A nanobody against a DUF459 domain-containing protein

We begin with a 118-residue nanobody that rests its three binding loops, and a little framework, on helices and loops of its target, a DUF459 domain-containing protein from unclassified Alphaproteobacteria. All structures here are models, and all binding effects are predictions made by scoring them.

The target: MLVRFAVFLWWVAVLPGSSLAQEVANRTTIVVFGDSQAAGLARGLQRILIEDQRYRVLNRTHAGAALVHAESEWLKPIQNFVANEKADFAVAMFGANDRLELKDPPGTNLRFRTDEWREAYAARIDQLLKPMIDAGLKVIWCGNPIARSGTYSADMSYINDIYAAEAAKFGAQFVPLWTAVADQEGHYAAFGKDRDGITQRMRADDGIHFTAPGYELIAEKVLELVPASPTNMP

The starting nanobody: QVQLVESGGGLVQPGGSLRLSCVDSRSLISIYITNWYRQAPGKERELVAALKRKNKTEYADSVKGRFTISRDNAKNTVYLQMRDLKPEDTAVYYCNLKLRPGSPDGPWGQGTQVTVSS

Numbering runs sequentially along each chain, without an antibody scheme. In the binder's CDR1, Leu28 lies against target Tyr55, Ser30 hydrogen-bonds to target Asp52, and Ile31 nestles against target Ile48 and Leu223. Framework residues Asn73 and Asn76 hydrogen-bond to target Arg54. The binder's Arg53 in CDR2 and Arg100 in CDR3 both flank target Arg195 and form salt bridges with target Glu220.

Each trial mutates the working design, the best nanobody so far, and is compared with it.

Trial 1. We change leucine 28 to arginine, and predicted affinity falls. Leucine rests on target Tyr55, whereas the arginine variant cannot be placed reliably. A long, charged side chain may fit poorly here, near target Arg54. Leucine stays.

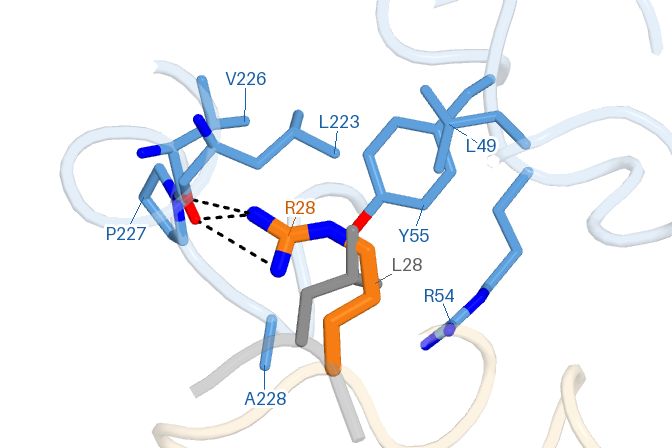
Leucine 28 to arginine near target Arg54 and Tyr55, with the old side chain gray, the new one orange and target residues blue. Throughout, dashed lines are the polar contacts of just the one model drawn; the text goes by what most predictions agree on, which may be fewer bonds.

Trial 2. Three mutations come together: serine 27 to arginine, tyrosine 32 to methionine and leucine 99 to isoleucine. The modelled interaction gets stronger, and all three carry forward. Position 27 still only grazes target Ala228, position 32 gives up its faint contact with target Glu224, and position 99 shifts from that glutamate to target Glu220. Binder Arg100 stops leaning on target Arg195. These contacts offer no clear explanation, and no single mutation can take the credit.

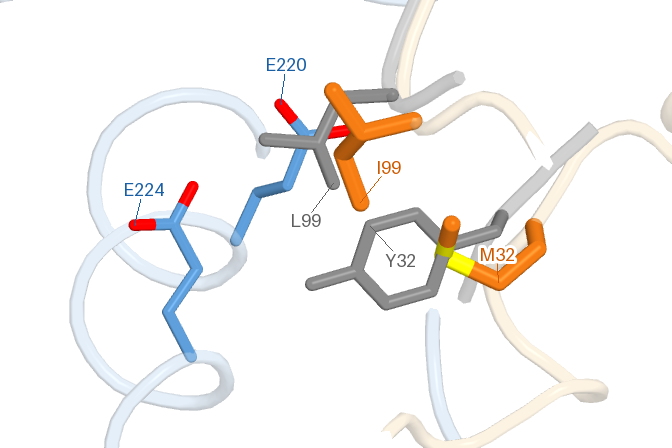
Leucine 99 to isoleucine and tyrosine 32 to methionine, with target Glu220 and Glu224.

Trial 3. Arginine 26 to tryptophan is expected to help, and joins the working design. The backbone hydrogen bond to target Ala228 survives, while the indole adds packing on target Pro227 and a hydrogen bond to the backbone of target Glu224. Aromatic rings sit well on proline, which plausibly contributes. Binder Arg100 also returns to target Arg195.

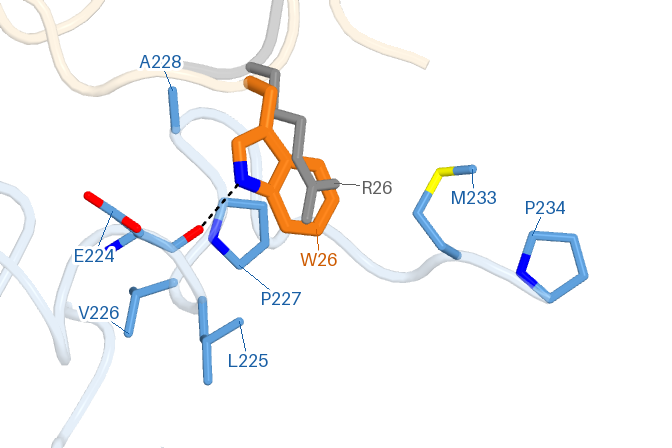
Arginine 26 to tryptophan, with target Glu224, Pro227 and Ala228.

Trial 4. With arginine 100 to leucine, the nanobody is far less likely to bind, by the model. Arginine lies along target Arg195 and pairs with target Glu220; with leucine, no dependable pose emerges. Leucine cannot form that salt bridge, suggesting that the charge matters. We keep arginine.

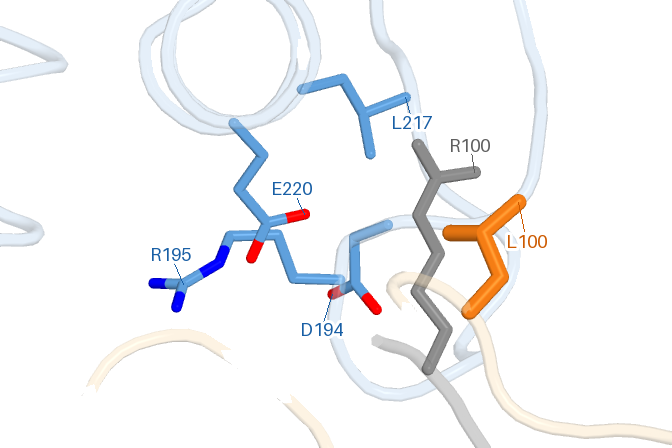
Arginine 100 to leucine, with target Arg195 and Glu220.

Trial 5. We combine leucine 28 to tryptophan, arginine 53 to isoleucine and isoleucine 99 to lysine. Predicted affinity falls sharply, and we discard the set. In the working design, Leu28 contacts target Tyr55, Leu223 and Ala228, Arg53 now pairs with target Asp196, and Ile99 touches target Glu220. The variant's placement is uncertain. Crowding at 28 or the missing charge at 53 could contribute, but we cannot separate the effects.

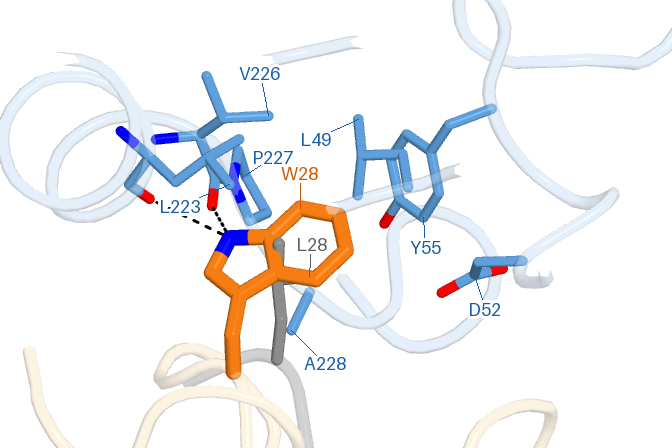
Leucine 28 to tryptophan, with target Tyr55, Leu223 and Ala228.

Trial 6. Serine 30 to asparagine is far inferior by the score. The small hydroxyl hydrogen-bonds to target Asp52, and replacing it leaves no convincing pose. Asparagine can also donate hydrogen bonds, so its size or geometry is the likelier problem. Serine remains.

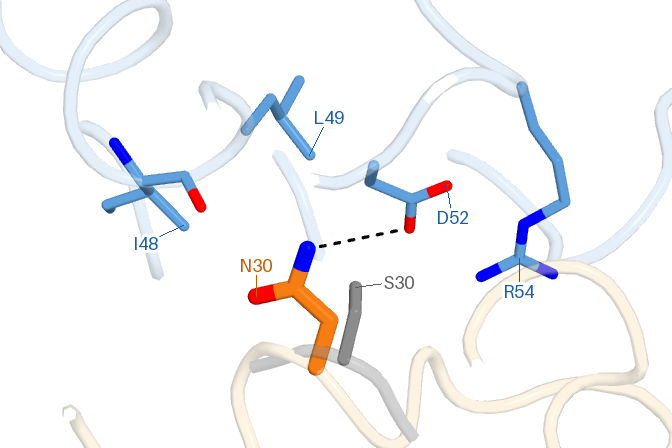
Serine 30 to asparagine, with target Ile48, Leu49 and Asp52.

Trial 7. Arginine 53 to serine is expected to hurt badly, and is not kept. Arginine packs against target Arg195 and Asp196 and forms a salt bridge with the latter. Serine offers just a hydrogen bond to that aspartate. It relieves the closeness of two positive charges, but is probably too small to cover this surface.

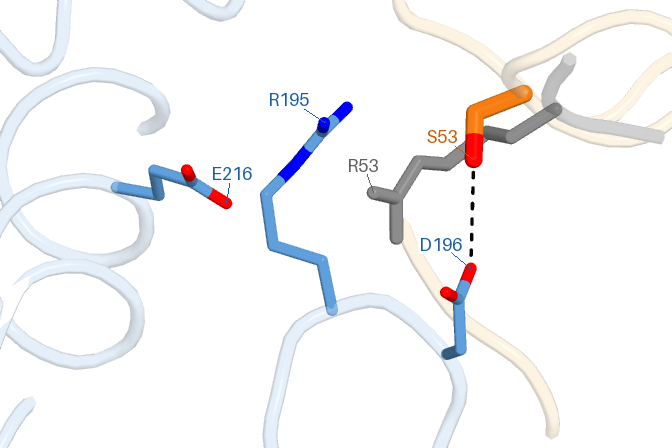
Arginine 53 to serine, with target Arg195 and Asp196.

Trial 8. When we change tryptophan 26 to phenylalanine, the modelled interaction gets much weaker. The pose becomes doubtful, so tryptophan stays. Phenylalanine has less surface for target Pro227 and no ring nitrogen to bond with target Glu224. That cannot be the whole story, since the original arginine holds a pose with neither contact.

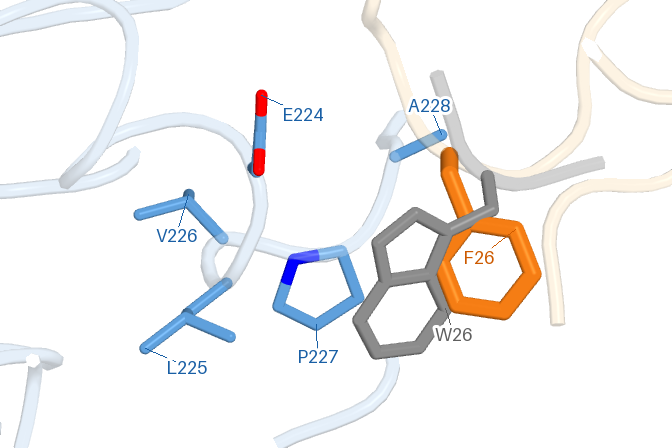
Tryptophan 26 to phenylalanine, with target Glu224 and Pro227.

Trial 9. Next is arginine 53 to histidine. Predicted affinity rises, and we adopt it. Histidine gives up the salt bridge to target Asp196 but still packs on target Arg195. Binder Lys54 takes over that salt bridge and binder Asn55 gains a hydrogen bond to target Glu51, although binder Arg100 eases off target Arg195. A mostly neutral ring may supply the surface that serine lacks without arginine's repulsion.

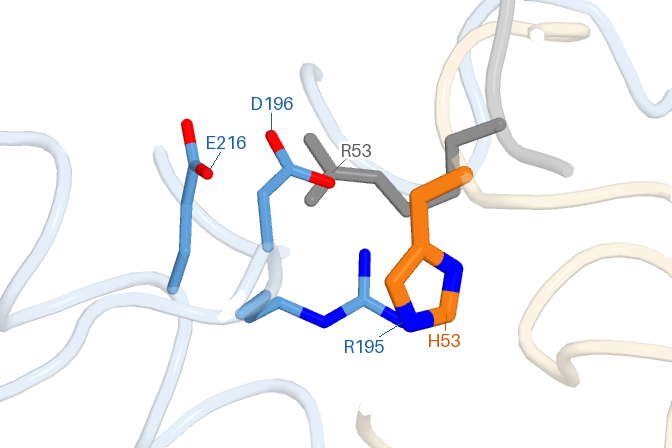
Arginine 53 to histidine, with target Arg195 and Asp196.

Trial 10. We revisit serine 30 to asparagine, now with binder His53 present. The modelled interaction gets much weaker, and serine stays. Asparagine loses the hydrogen bond to target Asp52 and merely brushes its surroundings. Binder His53 gains a hydrogen bond to target Arg195, but binder Ile31 loses its hold on target Ile48 and Arg195, and binder Arg100 its packing on target Glu220. The larger side chain seems to unseat its neighbor.

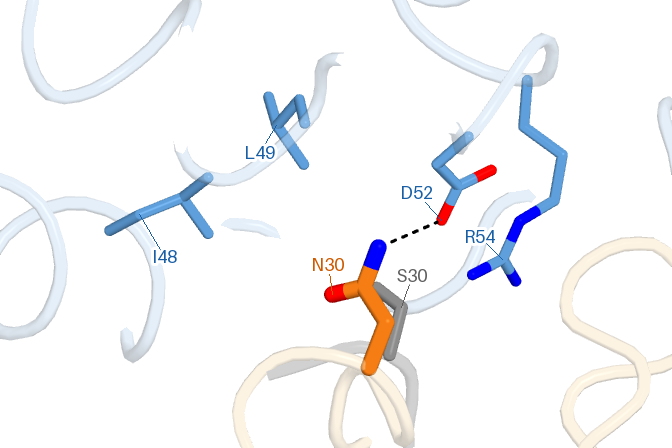
Serine 30 to asparagine, with target Ile48, Asp52 and Arg54.

Trial 11. Isoleucine 31 to phenylalanine makes binding far less likely, by the model. Isoleucine fits against target Ile48 and Leu223 while its backbone hydrogen-bonds to target Arg195. The variant has no trustworthy pose, perhaps because a rigid ring is too bulky for this hydrophobic patch. We retain isoleucine.

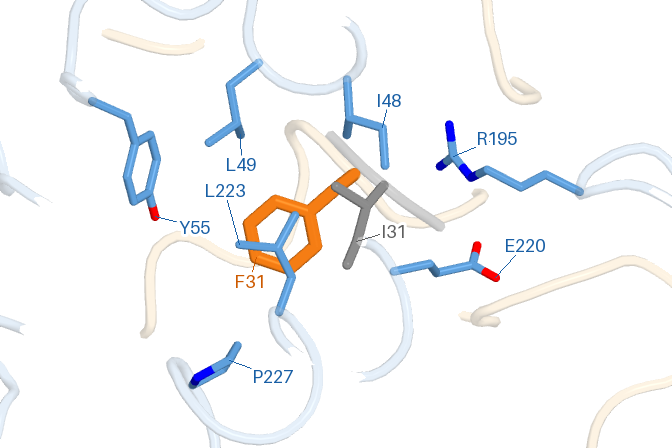
Isoleucine 31 to phenylalanine, with target Ile48, Arg195 and Leu223.

Trial 12. Leucine 28 to asparagine is superior by the score, and carries forward. Asparagine gives up packing on target Leu223 and Ala228, keeps it on target Tyr55, and adds hydrogen bonds to target Arg54 and Tyr55. Binder Ile99 also picks up target Glu224. Together with the arginine result, this suggests a site suited to a compact, neutral side chain that can hydrogen-bond.

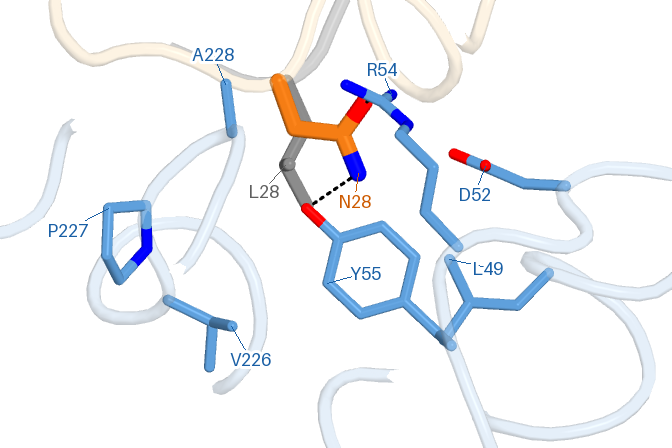
Leucine 28 to asparagine, with target Arg54, Tyr55 and Ala228.

Trial 13. We try isoleucine 31 to valine, arginine 100 to tyrosine and proline 101 to alanine. Together they are expected to hurt greatly, and none is kept. The model finds no reliable placement. Valine shrinks the side chain facing target Ile48 and Leu223, tyrosine removes the charge facing target Glu220, and alanine replaces the ring resting on target Asp196. Any of these could be responsible.

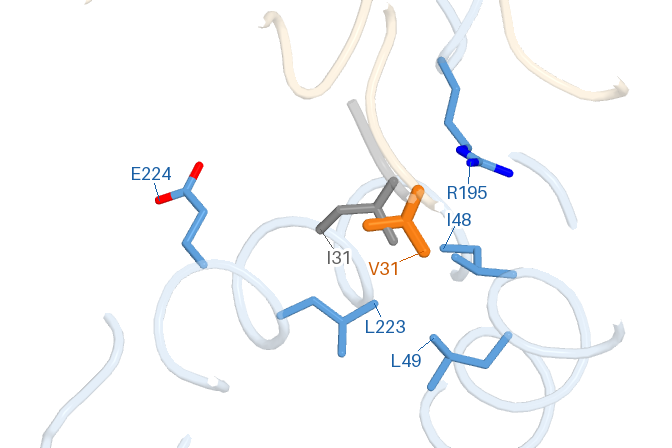
Isoleucine 31 to valine, with target Ile48, Arg195 and Leu223.

Trial 14. We take histidine 53 to arginine, and predicted affinity falls. Arginine forms salt bridges with target Asp196 and Glu216, but brings positive charge back beside target Arg195. Binder Lys54, Asn55 and Ile99 lose their contacts with target Asp196, Glu51 and Glu224, respectively. The new salt bridges apparently do not repay those costs, and histidine stays.

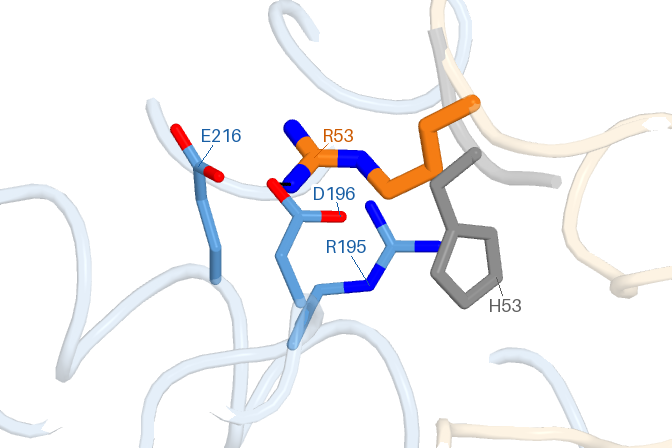
Histidine 53 to arginine, with target Arg195, Asp196 and Glu216.

Trial 15. Now come tryptophan 26 to arginine, isoleucine 31 to leucine and histidine 53 to arginine. The combination is far inferior by the score, so we drop it. Arg26 loses the packing on target Pro227. Leu31 keeps the hydrophobic contacts but not the backbone hydrogen bond to target Arg195, and Arg53 again displaces binder Lys54 from target Asp196. Binder Asn28 gains a bond to target Asp52 but stops packing on target Tyr55. Arginine at 53 alone costs less, so the other mutations probably add to the loss.

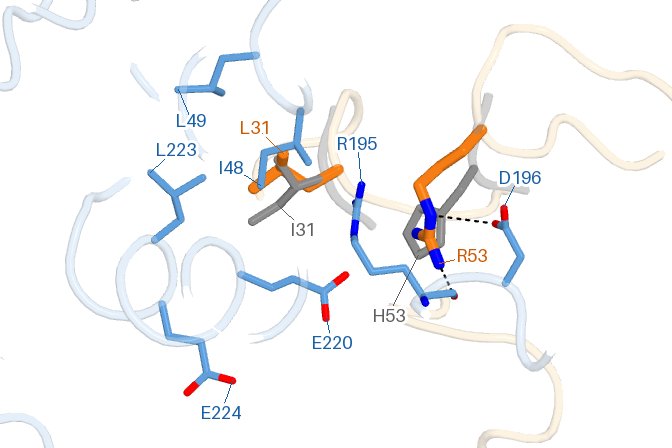
Isoleucine 31 to leucine and histidine 53 to arginine, with target Ile48, Arg195, Asp196 and Leu223.

Trial 16. We change arginine 27 to aspartate, histidine 53 to glutamate and asparagine 55 to histidine. The modelled interaction gets much weaker, and the working design stands. Arg27 only skims target Ala228, but His53 rests on target Arg195 and Asn55 hydrogen-bonds to target Glu51. The variant's pose is unresolved. Glutamate might be repelled by target Asp196, though this trial cannot assign blame.

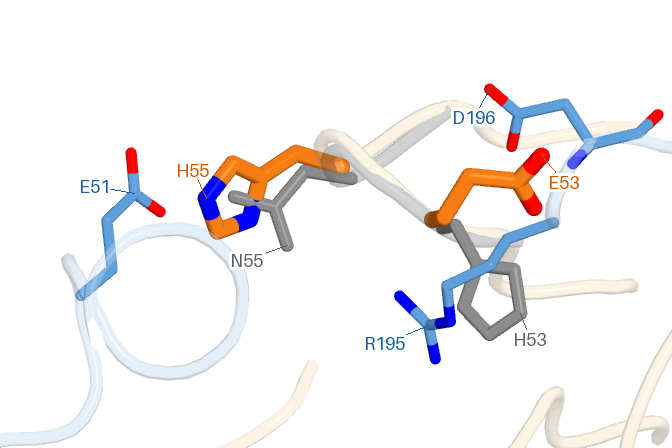
Histidine 53 to glutamate and asparagine 55 to histidine, overlaid on the working design's pose, with target Glu51, Arg195 and Asp196.

The best design overall comes from trial 12 and carries Trp26, Arg27, Asn28, Met32, His53 and Ile99. Its interface is modelled with confidence, and its predicted binding is far stronger than the starting nanobody's.

The final nanobody: QVQLVESGGGLVQPGGSLRLSCVDSWRNISIMITNWYRQAPGKERELVAALKHKNKTEYADSVKGRFTISRDNAKNTVYLQMRDLKPEDTAVYYCNLKIRPGSPDGPWGQGTQVTVSS

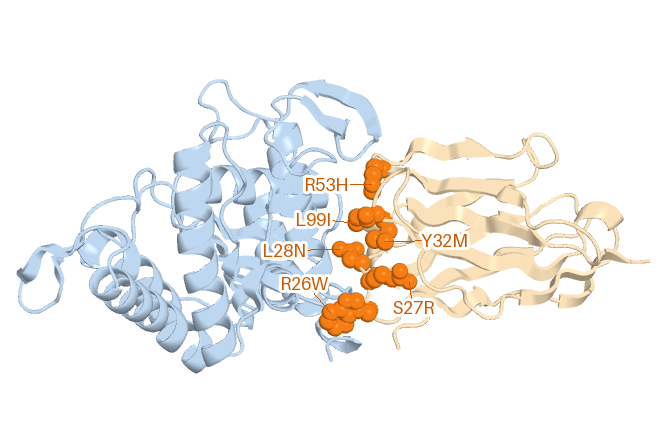
The final complex, with the target pale blue, the binder pale orange and side chains that differ from the start as orange spheres.

So what does this target want? In the binder's CDR1, the predictions favor tryptophan at 26 against target Pro227, a compact amide at 28 for target Arg54 and Tyr55, a small hydroxyl at 30 for target Asp52, and isoleucine at 31 against target Ile48 and Leu223. In CDR2, they favor histidine at 53 on target Arg195, leaving binder Lys54 and Asn55 to meet target Asp196 and Glu51. In CDR3, they favor arginine at 100 opposite target Glu220. Binder Asn73, Asn76, Ile99 and Pro101 also contribute contacts, though none is tested alone.

The predictions argue against phenylalanine at 26 or 31, arginine at 28, asparagine at 30, serine or arginine at 53, and trading the charge at 100 for leucine.